Engineer: The target is a bacterial protein containing a solute-binding protein family 5 domain, and the binder is an antibody Fv.

Target sequence: MVRDGLVFKDEDGQVIFNQYSFCELVKHLLVELVGISYEEASQTVERSPLAAPVSNVMGVAVFSHDLPYYWAMFFYYGNGYWWEKGIPAQPEDMDAYEALEKKIMEEFDLKEPFEWE

Starting design: VH: EVQLVQSGAEVKKPGSSVKVSCKASGYRFKISSFHWVRQAPGQGLEWIGEIIPVYGIGNYNQKFKDRATLTVDKSTSTAYMELSSLRSEDTAVYYCAREDPKIRRYKLLAIWGQGTLVTVSS VL: DIQMTQSPSSVSASVGDRVTITCKASQGVYKYFAWYQQKPGKSPKLLIYASNKLASGVPSRFSDSGSGTDFTLTISSLQPEDFATYFCQQTMELPFTFGGGTKVEIK

The two are predicted to dock like this:
Amino acid sequence: MVRDGLVFKDEDGQVIFNQYSFCELVKHLLVELVGISYEEASQTVERSPLAAPVSNVMGVAVFSHDLPYYWAMFFYYGNGYWWEKGIPAQPEDMDAYEALEKKIMEEFDLKEPFEWE
Amino acid sequence: EVQLVQSGAEVKKPGSSVKVSCKASGYRFKISSFHWVRQAPGQGLEWIGEIIPVYGIGNYNQKFKDRATLTVDKSTSTAYMELSSLRSEDTAVYYCAREDPKIRRYKLLAIWGQGTLVTVSS
Amino acid sequence: DIQMTQSPSSVSASVGDRVTITCKASQGVYKYFAWYQQKPGKSPKLLIYASNKLASGVPSRFSDSGSGTDFTLTISSLQPEDFATYFCQQTMELPFTFGGGTKVEIK
């Protein structure tokens, strides 16, 4: 079961991984950007590595390197979605995208997915 | 504070290789790419490529793909750029640069090393 | 590759002048765009990004306007420390590409 508040440490510091919030953000991005139901979005995320246990900082760093947008598109459309499906590789309007992330997080009371120290 | 400290100037003969290092401090090594940019004397800036530490893979400007190799050593927080089959037109200052994690969504080069002059002469 | 065409290549100006530098992308880059300042013998410094977002410590006399393909850097009142070369850059797609530079010189 995914949870918020997972703490991982290494020689450089720590990260708090709010995995539940991260997964919910990705689900709601799929609803808003792809237009699928929350149930379909949930199935997509829950069968993906996004919902799998993470054991160290490197595992968290992989997810934080790319936008939640990337992970939404990758797990729904597949690897290479931008050249195979014509889906933009990154959000065309970053300001609109950031506003969408913030709206989702406020509406559903989600935490920042990654809290790096 | 975030710092990128590069290796010293190099003088090389045509046909040889050079390996420039870029050591990061005061910054989480794993969360953003190292970029490499060069500047020939009196010229503009040219992006060589990036190395993504979490994936251990690089993305290269096609112009350099056959001659450049970007690597990282996570244990020393150091990125490397190796350029082979050097020619006189490769004479340039080589910079490493990194994204600021606060604004990395735009993939901007916010933090720069001091530069490494590589001179290729016969 | 997205080509970035910067003009003019140089500008002679006096302290207090308004300076305008333009950059044109060969394709739309939305707001995946930045301006850099470089002084002789120094590394480039990020100045403005994503349409009018100033990098830390950059004074408000610097501004950027435009979107898509056409961008303009404006220095509203040139100061002595602003004599430098300015580069635009797109980060919309790989390879990242820079404009050819605009050298701002003392008149």

What is the site like?

Analyst: It spans helices, loops and strands, mixing acidic residues with nonpolar ones. Binder residues carry H: or L: for the heavy or light chain, numbered sequentially along each, while target residues have no prefix. All structures and binding effects here are computed predictions, not measurements.

Engineer: The first trial changes H:tyrosine 55 to glutamine in CDR-H2. The tyrosine rests against Val62 and His65 and hydrogen-bonds to Asp66. How does binding change?

Analyst: The replacement sharply erodes predicted binding. No reliable pose emerges, but glutamine probably cannot supply the ring's broad packing surface.

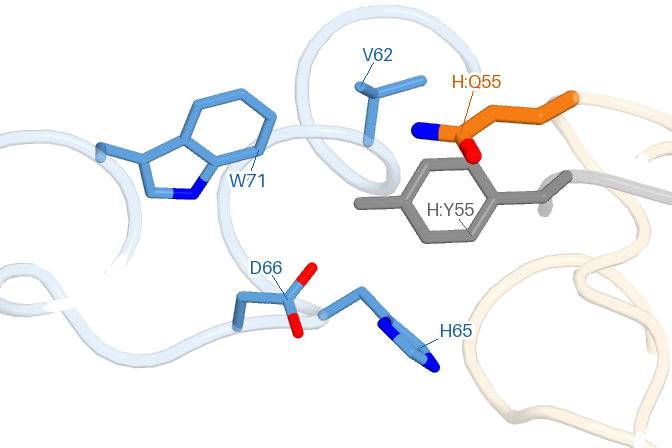
H:tyrosine 55 to glutamine near Val62, His65 and Asp66, with the old side chain gray, the new one orange and target residues blue. Each close-up shows one of several predicted models, with close polar atoms joined by dashes; the description keeps to bonds found in a majority of the models.

Engineer: Take H:arginine 105 to lysine in CDR-H3 with L:tyrosine 30 to glycine in CDR-L1. The arginine touches Leu67 and Met94 and forms salt bridges with Glu98 and Glu101, while the tyrosine packs and hydrogen-bonds with Glu92. How does this variant fare?

Analyst: It is predicted to fare worse than the start. Its placement is uncertain, and neither replacement can be blamed alone.

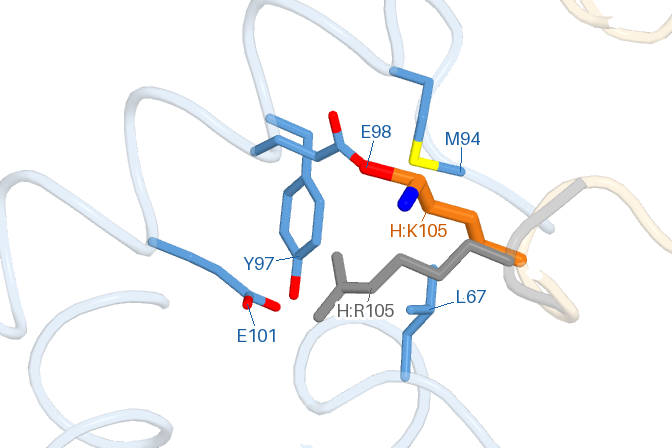
H:arginine 105 to lysine, with Leu67, Met94, Glu98 and Glu101.

Engineer: Briefly, what about H:tyrosine 55 to phenylalanine, back at the contact with Val62, His65 and Asp66?

Analyst: It impairs predicted binding. There is no dependable pose, but phenylalanine lacks only the hydroxyl, which suggests that the hydrogen bond to Asp66 matters.

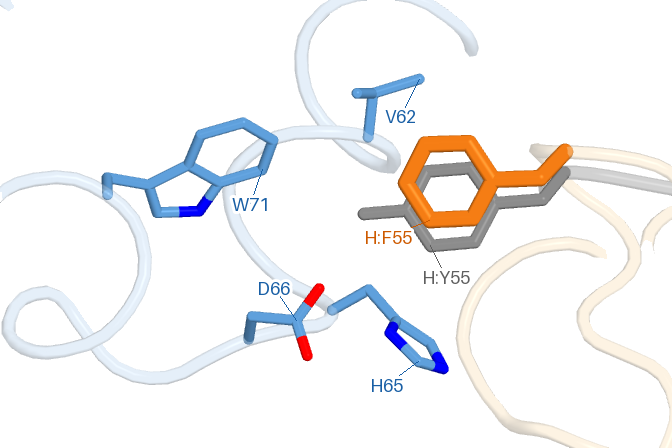
H:tyrosine 55 to phenylalanine, with Val62, His65 and Asp66.

Engineer: Judge H:arginine 28 to asparagine in CDR-H1. The arginine pairs with Asp10, hydrogen-bonds to the Asp12 backbone and lies against Asp12 and Trp116. Does binding drop?

Analyst: Yes, it is predicted to drop, so the start remains the best design so far. The new contacts are unclear, but a short, neutral amide likely lacks the reach and charge for this acidic patch.

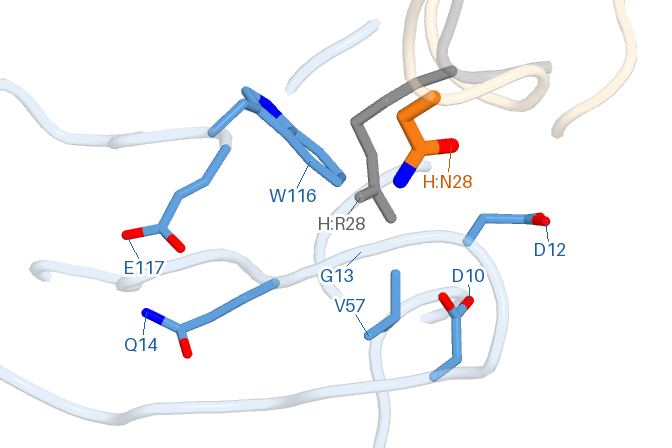
H:arginine 28 to asparagine, with Asp10, Asp12 and Trp116.

Engineer: Now H:isoleucine 31 to leucine in CDR-H1, with L:methionine 92 to asparagine in CDR-L3. The isoleucine touches Trp116, and the methionine's backbone hydrogen-bonds to Gln90. Should I worry about binding?

Analyst: No, the pair is predicted to enhance it, and this becomes the best design so far. Both new residues keep those contacts, while H:Arg104 stops packing against His65 and L:Lys31 loses its salt bridge to Asp95. The contacts don't explain the gain.

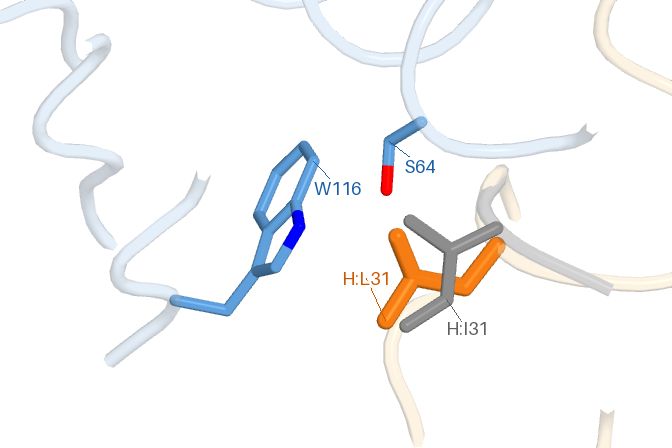
H:isoleucine 31 to leucine, with Ser64 and Trp116.

Engineer: On that design, consider H:tyrosine 55 to tryptophan with H:tyrosine 106 to lysine in CDR-H3. The first tyrosine meets Val62, His65 and Asp66, and the second touches Met94 and hydrogen-bonds to Asp95. What happens to binding?

Analyst: Together they greatly erode predicted binding, and no trustworthy pose results. Tryptophan may be too bulky, or lysine may give up useful ring packing, but this trial cannot separate the two.

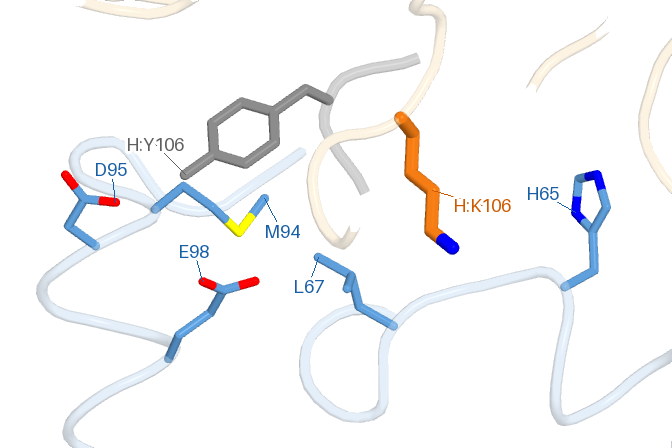
H:tyrosine 106 to lysine near Met94 and Asp95, with the variant laid onto the earlier design's pose.

Engineer: Next come H:lysine 30 to isoleucine in CDR-H1 and H:isoleucine 57 to lysine in CDR-H2. H:Lys30 forms salt bridges with Asp10 and Asp12 and touches Met58, while H:Ile57 has no lasting target contact. How does this pair fare?

Analyst: It fares better in the predictions, and both replacements carry forward. H:Ile30 sits against Met58 and Ala61, H:Lys57 makes no consistent contact, and H:Arg104 regains its packing with His65. Nonpolar contact with the helix may be worth more than exposed salt bridges, though neither replacement is tested alone.

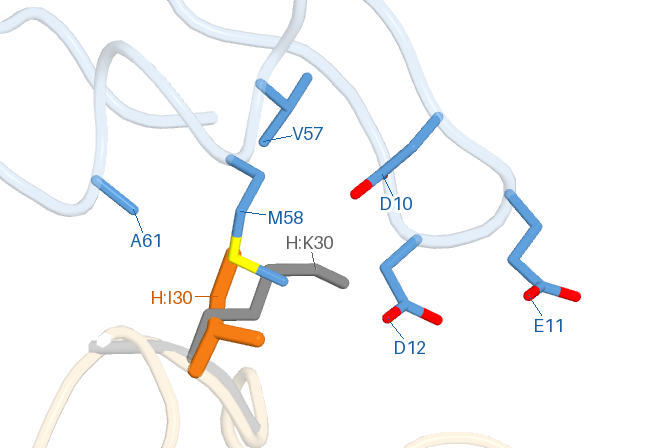
H:lysine 30 to isoleucine, with Asp10, Asp12, Met58 and Ala61.

Engineer: In CDR-H3, H:Arg104 leans on His65 and hydrogen-bonds to the backbones of Ser64 and His65. Briefly, what does H:arginine 104 to asparagine do?

Analyst: It has about no effect on predicted binding and isn't kept. The asparagine finds no stable partner, and H:Val54 loses touch with Met58. The arginine's contacts apparently add little in this arrangement.

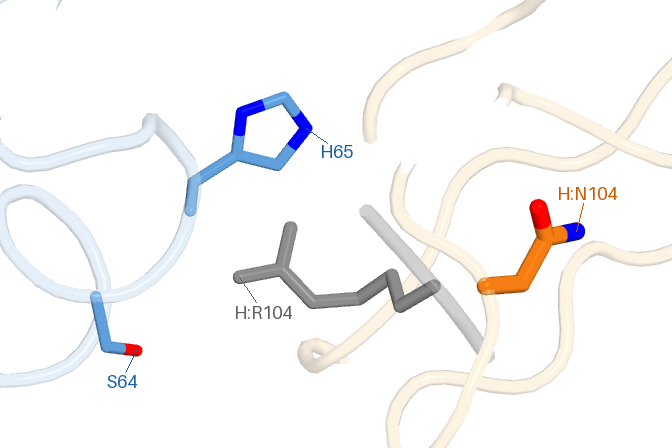
H:arginine 104 to asparagine, with Ser64 and His65.

Engineer: Judge H:leucine 31 to tyrosine with H:lysine 107 to tryptophan in CDR-H3. The leucine touches Trp116, and the lysine has no regular target partner. Does binding drop?

Analyst: Yes, computed binding drops steeply. H:Tyr31 leaves Trp116 to meet Met58 and Ala61 and hydrogen-bond to Asp10, while H:Trp107 packs and hydrogen-bonds with Gln90. Fitting two larger rings may cost more than these contacts return.

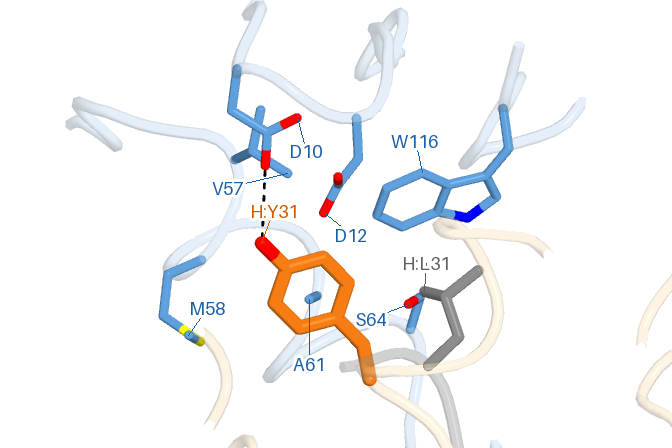
H:leucine 31 to tyrosine, with Asp10, Met58, Ala61 and Trp116.

Engineer: And H:leucine 31 to tyrosine alone, at that Trp116 contact? Should I worry?

Analyst: Yes, binding is predicted to worsen. Here the tyrosine stays against Trp116, but H:Ile30 loses Met58, so the larger ring may disturb its neighbor's packing.

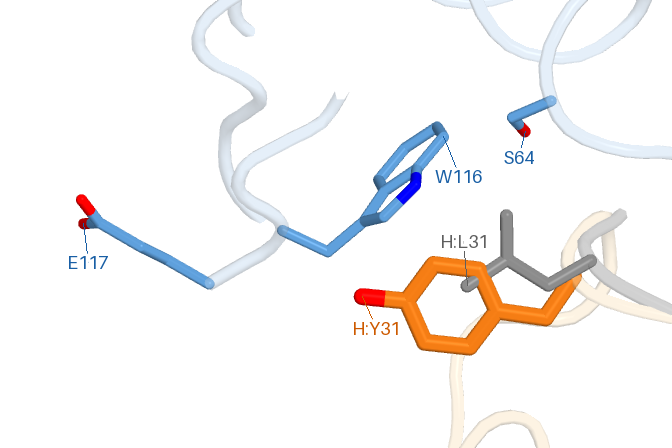
H:leucine 31 to tyrosine, with Ser64, Trp116 and Glu117.

Engineer: In CDR-H2, H:Val54 nestles among Met58, Ala61, Val62 and His65. How does H:valine 54 to lysine change binding?

Analyst: It severely erodes modelled binding. The lysine keeps Met58 and forms salt bridges with Asp10 and Asp12, while H:Arg28 loses its Asp10 bridge and its packing with Asp12 and Trp116. H:Ile30 and H:Tyr55 gain contacts, but the lysine seems to abandon a nonpolar patch and compete with the arginine.

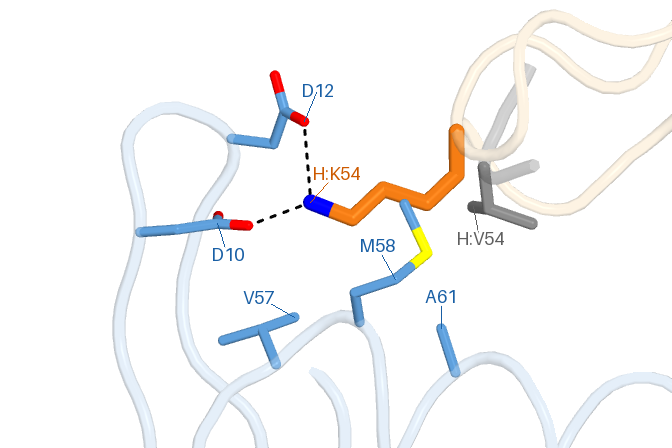
H:valine 54 to lysine near Asp10, Asp12 and Met58, with the old binder laid onto the new pose.

Engineer: Take H:leucine 31 to methionine with L:asparagine 92 to glutamine. The leucine meets Trp116, and the asparagine's backbone bonds to Gln90. How does this fare against the best design so far?

Analyst: It is predicted to fare worse. Both contacts persist, so they don't explain the decline. Longer, more flexible side chains may cost more to hold in place.

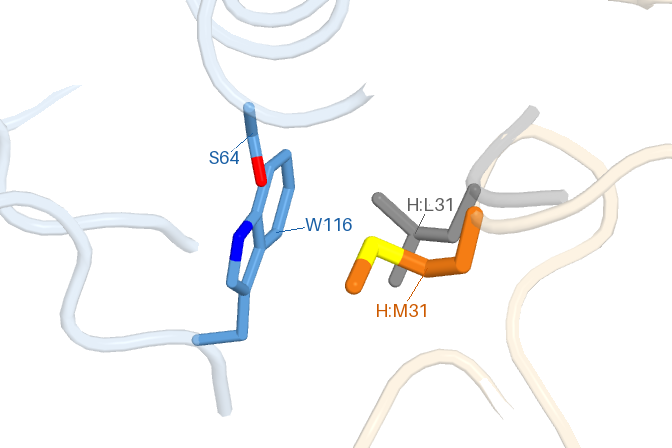
H:leucine 31 to methionine, with Ser64 and Trp116.

Engineer: H:Arg105 lies against Leu67 and Met94 and pairs with Glu98 and Glu101. Briefly, what does H:arginine 105 to glycine do?

Analyst: It improves predicted binding and carries forward. The glycine only grazes Leu67, Gln90 and Met94, but H:Arg104 leaves Ser64 and His65 to take over Leu67 and both glutamates. Glycine plausibly gives the loop the room or flexibility to present that neighboring arginine more favorably.

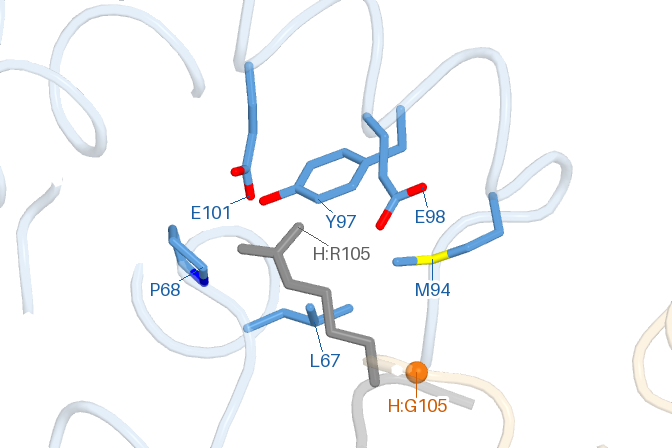
H:arginine 105 to glycine, with Leu67, Met94, Glu98 and Glu101.

Engineer: Judge H:arginine 28 to asparagine with L:tyrosine 32 to asparagine in CDR-L1. The arginine pairs with Asp10, touches Asp12 and Trp116 and bonds to the Gly13 backbone. The tyrosine covers Gln90 and Pro91 and bonds to the Pro91 backbone. Does binding drop?

Analyst: Yes, predicted binding drops sharply. H:Asn28 only hydrogen-bonds to the Asp12 backbone, L:Asn32 holds no steady contact, and L:Asn92 loses its bonds to Gln90. A new salt bridge from H:Lys74 to Asp12 apparently cannot offset weakening both patches.

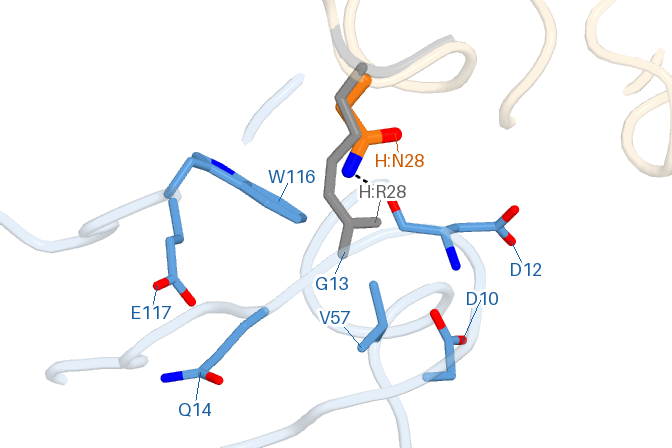
H:arginine 28 to asparagine, with Asp10, Asp12, Gly13 and Trp116.

Engineer: Which design ranks best overall?

Analyst: The one carrying H:Ile30, H:Leu31, H:Lys57, H:Gly105 and L:Asn92. It is predicted to bind far better than the start, with a confidently modelled interface.

Its sequence: VH: EVQLVQSGAEVKKPGSSVKVSCKASGYRFILSSFHWVRQAPGQGLEWIGEIIPVYGKGNYNQKFKDRATLTVDKSTSTAYMELSSLRSEDTAVYYCAREDPKIRGYKLLAIWGQGTLVTVSS VL: DIQMTQSPSSVSASVGDRVTITCKASQGVYKYFAWYQQKPGKSPKLLIYASNKLASGVPSRFSDSGSGTDFTLTISSLQPEDFATYFCQQTNELPFTFGGGTKVEIK

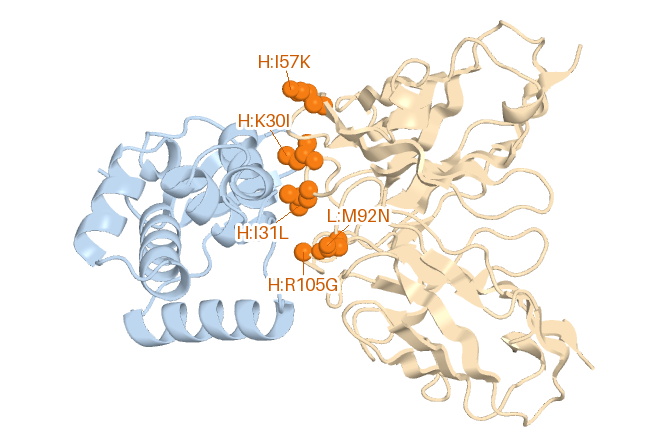
The whole final complex, with the target pale blue, the binder pale orange and side chains that differ from the start as orange spheres.

Engineer: What does this target want from a binder?

Analyst: The predictions favor an arginine at each of two acidic patches: H:Arg28 by Asp10, and H:Arg104 by Glu98 and Glu101, with H:Gly105 beside it. They favor modest nonpolar side chains nearby, with H:Ile30 and H:Val54 on the helix around Ala61 and H:Leu31 on Trp116. H:Tyr55 appears to need both its ring and its hydroxyl. L:Tyr32 and L:Asn92 hold the loop around Gln90, although the evidence for them, as for H:Ile30, comes from paired replacements.

The predictions disfavor shortening H:Arg28, substituting H:Tyr55, putting tyrosine at H:31 or putting lysine at H:54. Even on this acidic surface, an added positive charge can be a poor trade for nonpolar packing.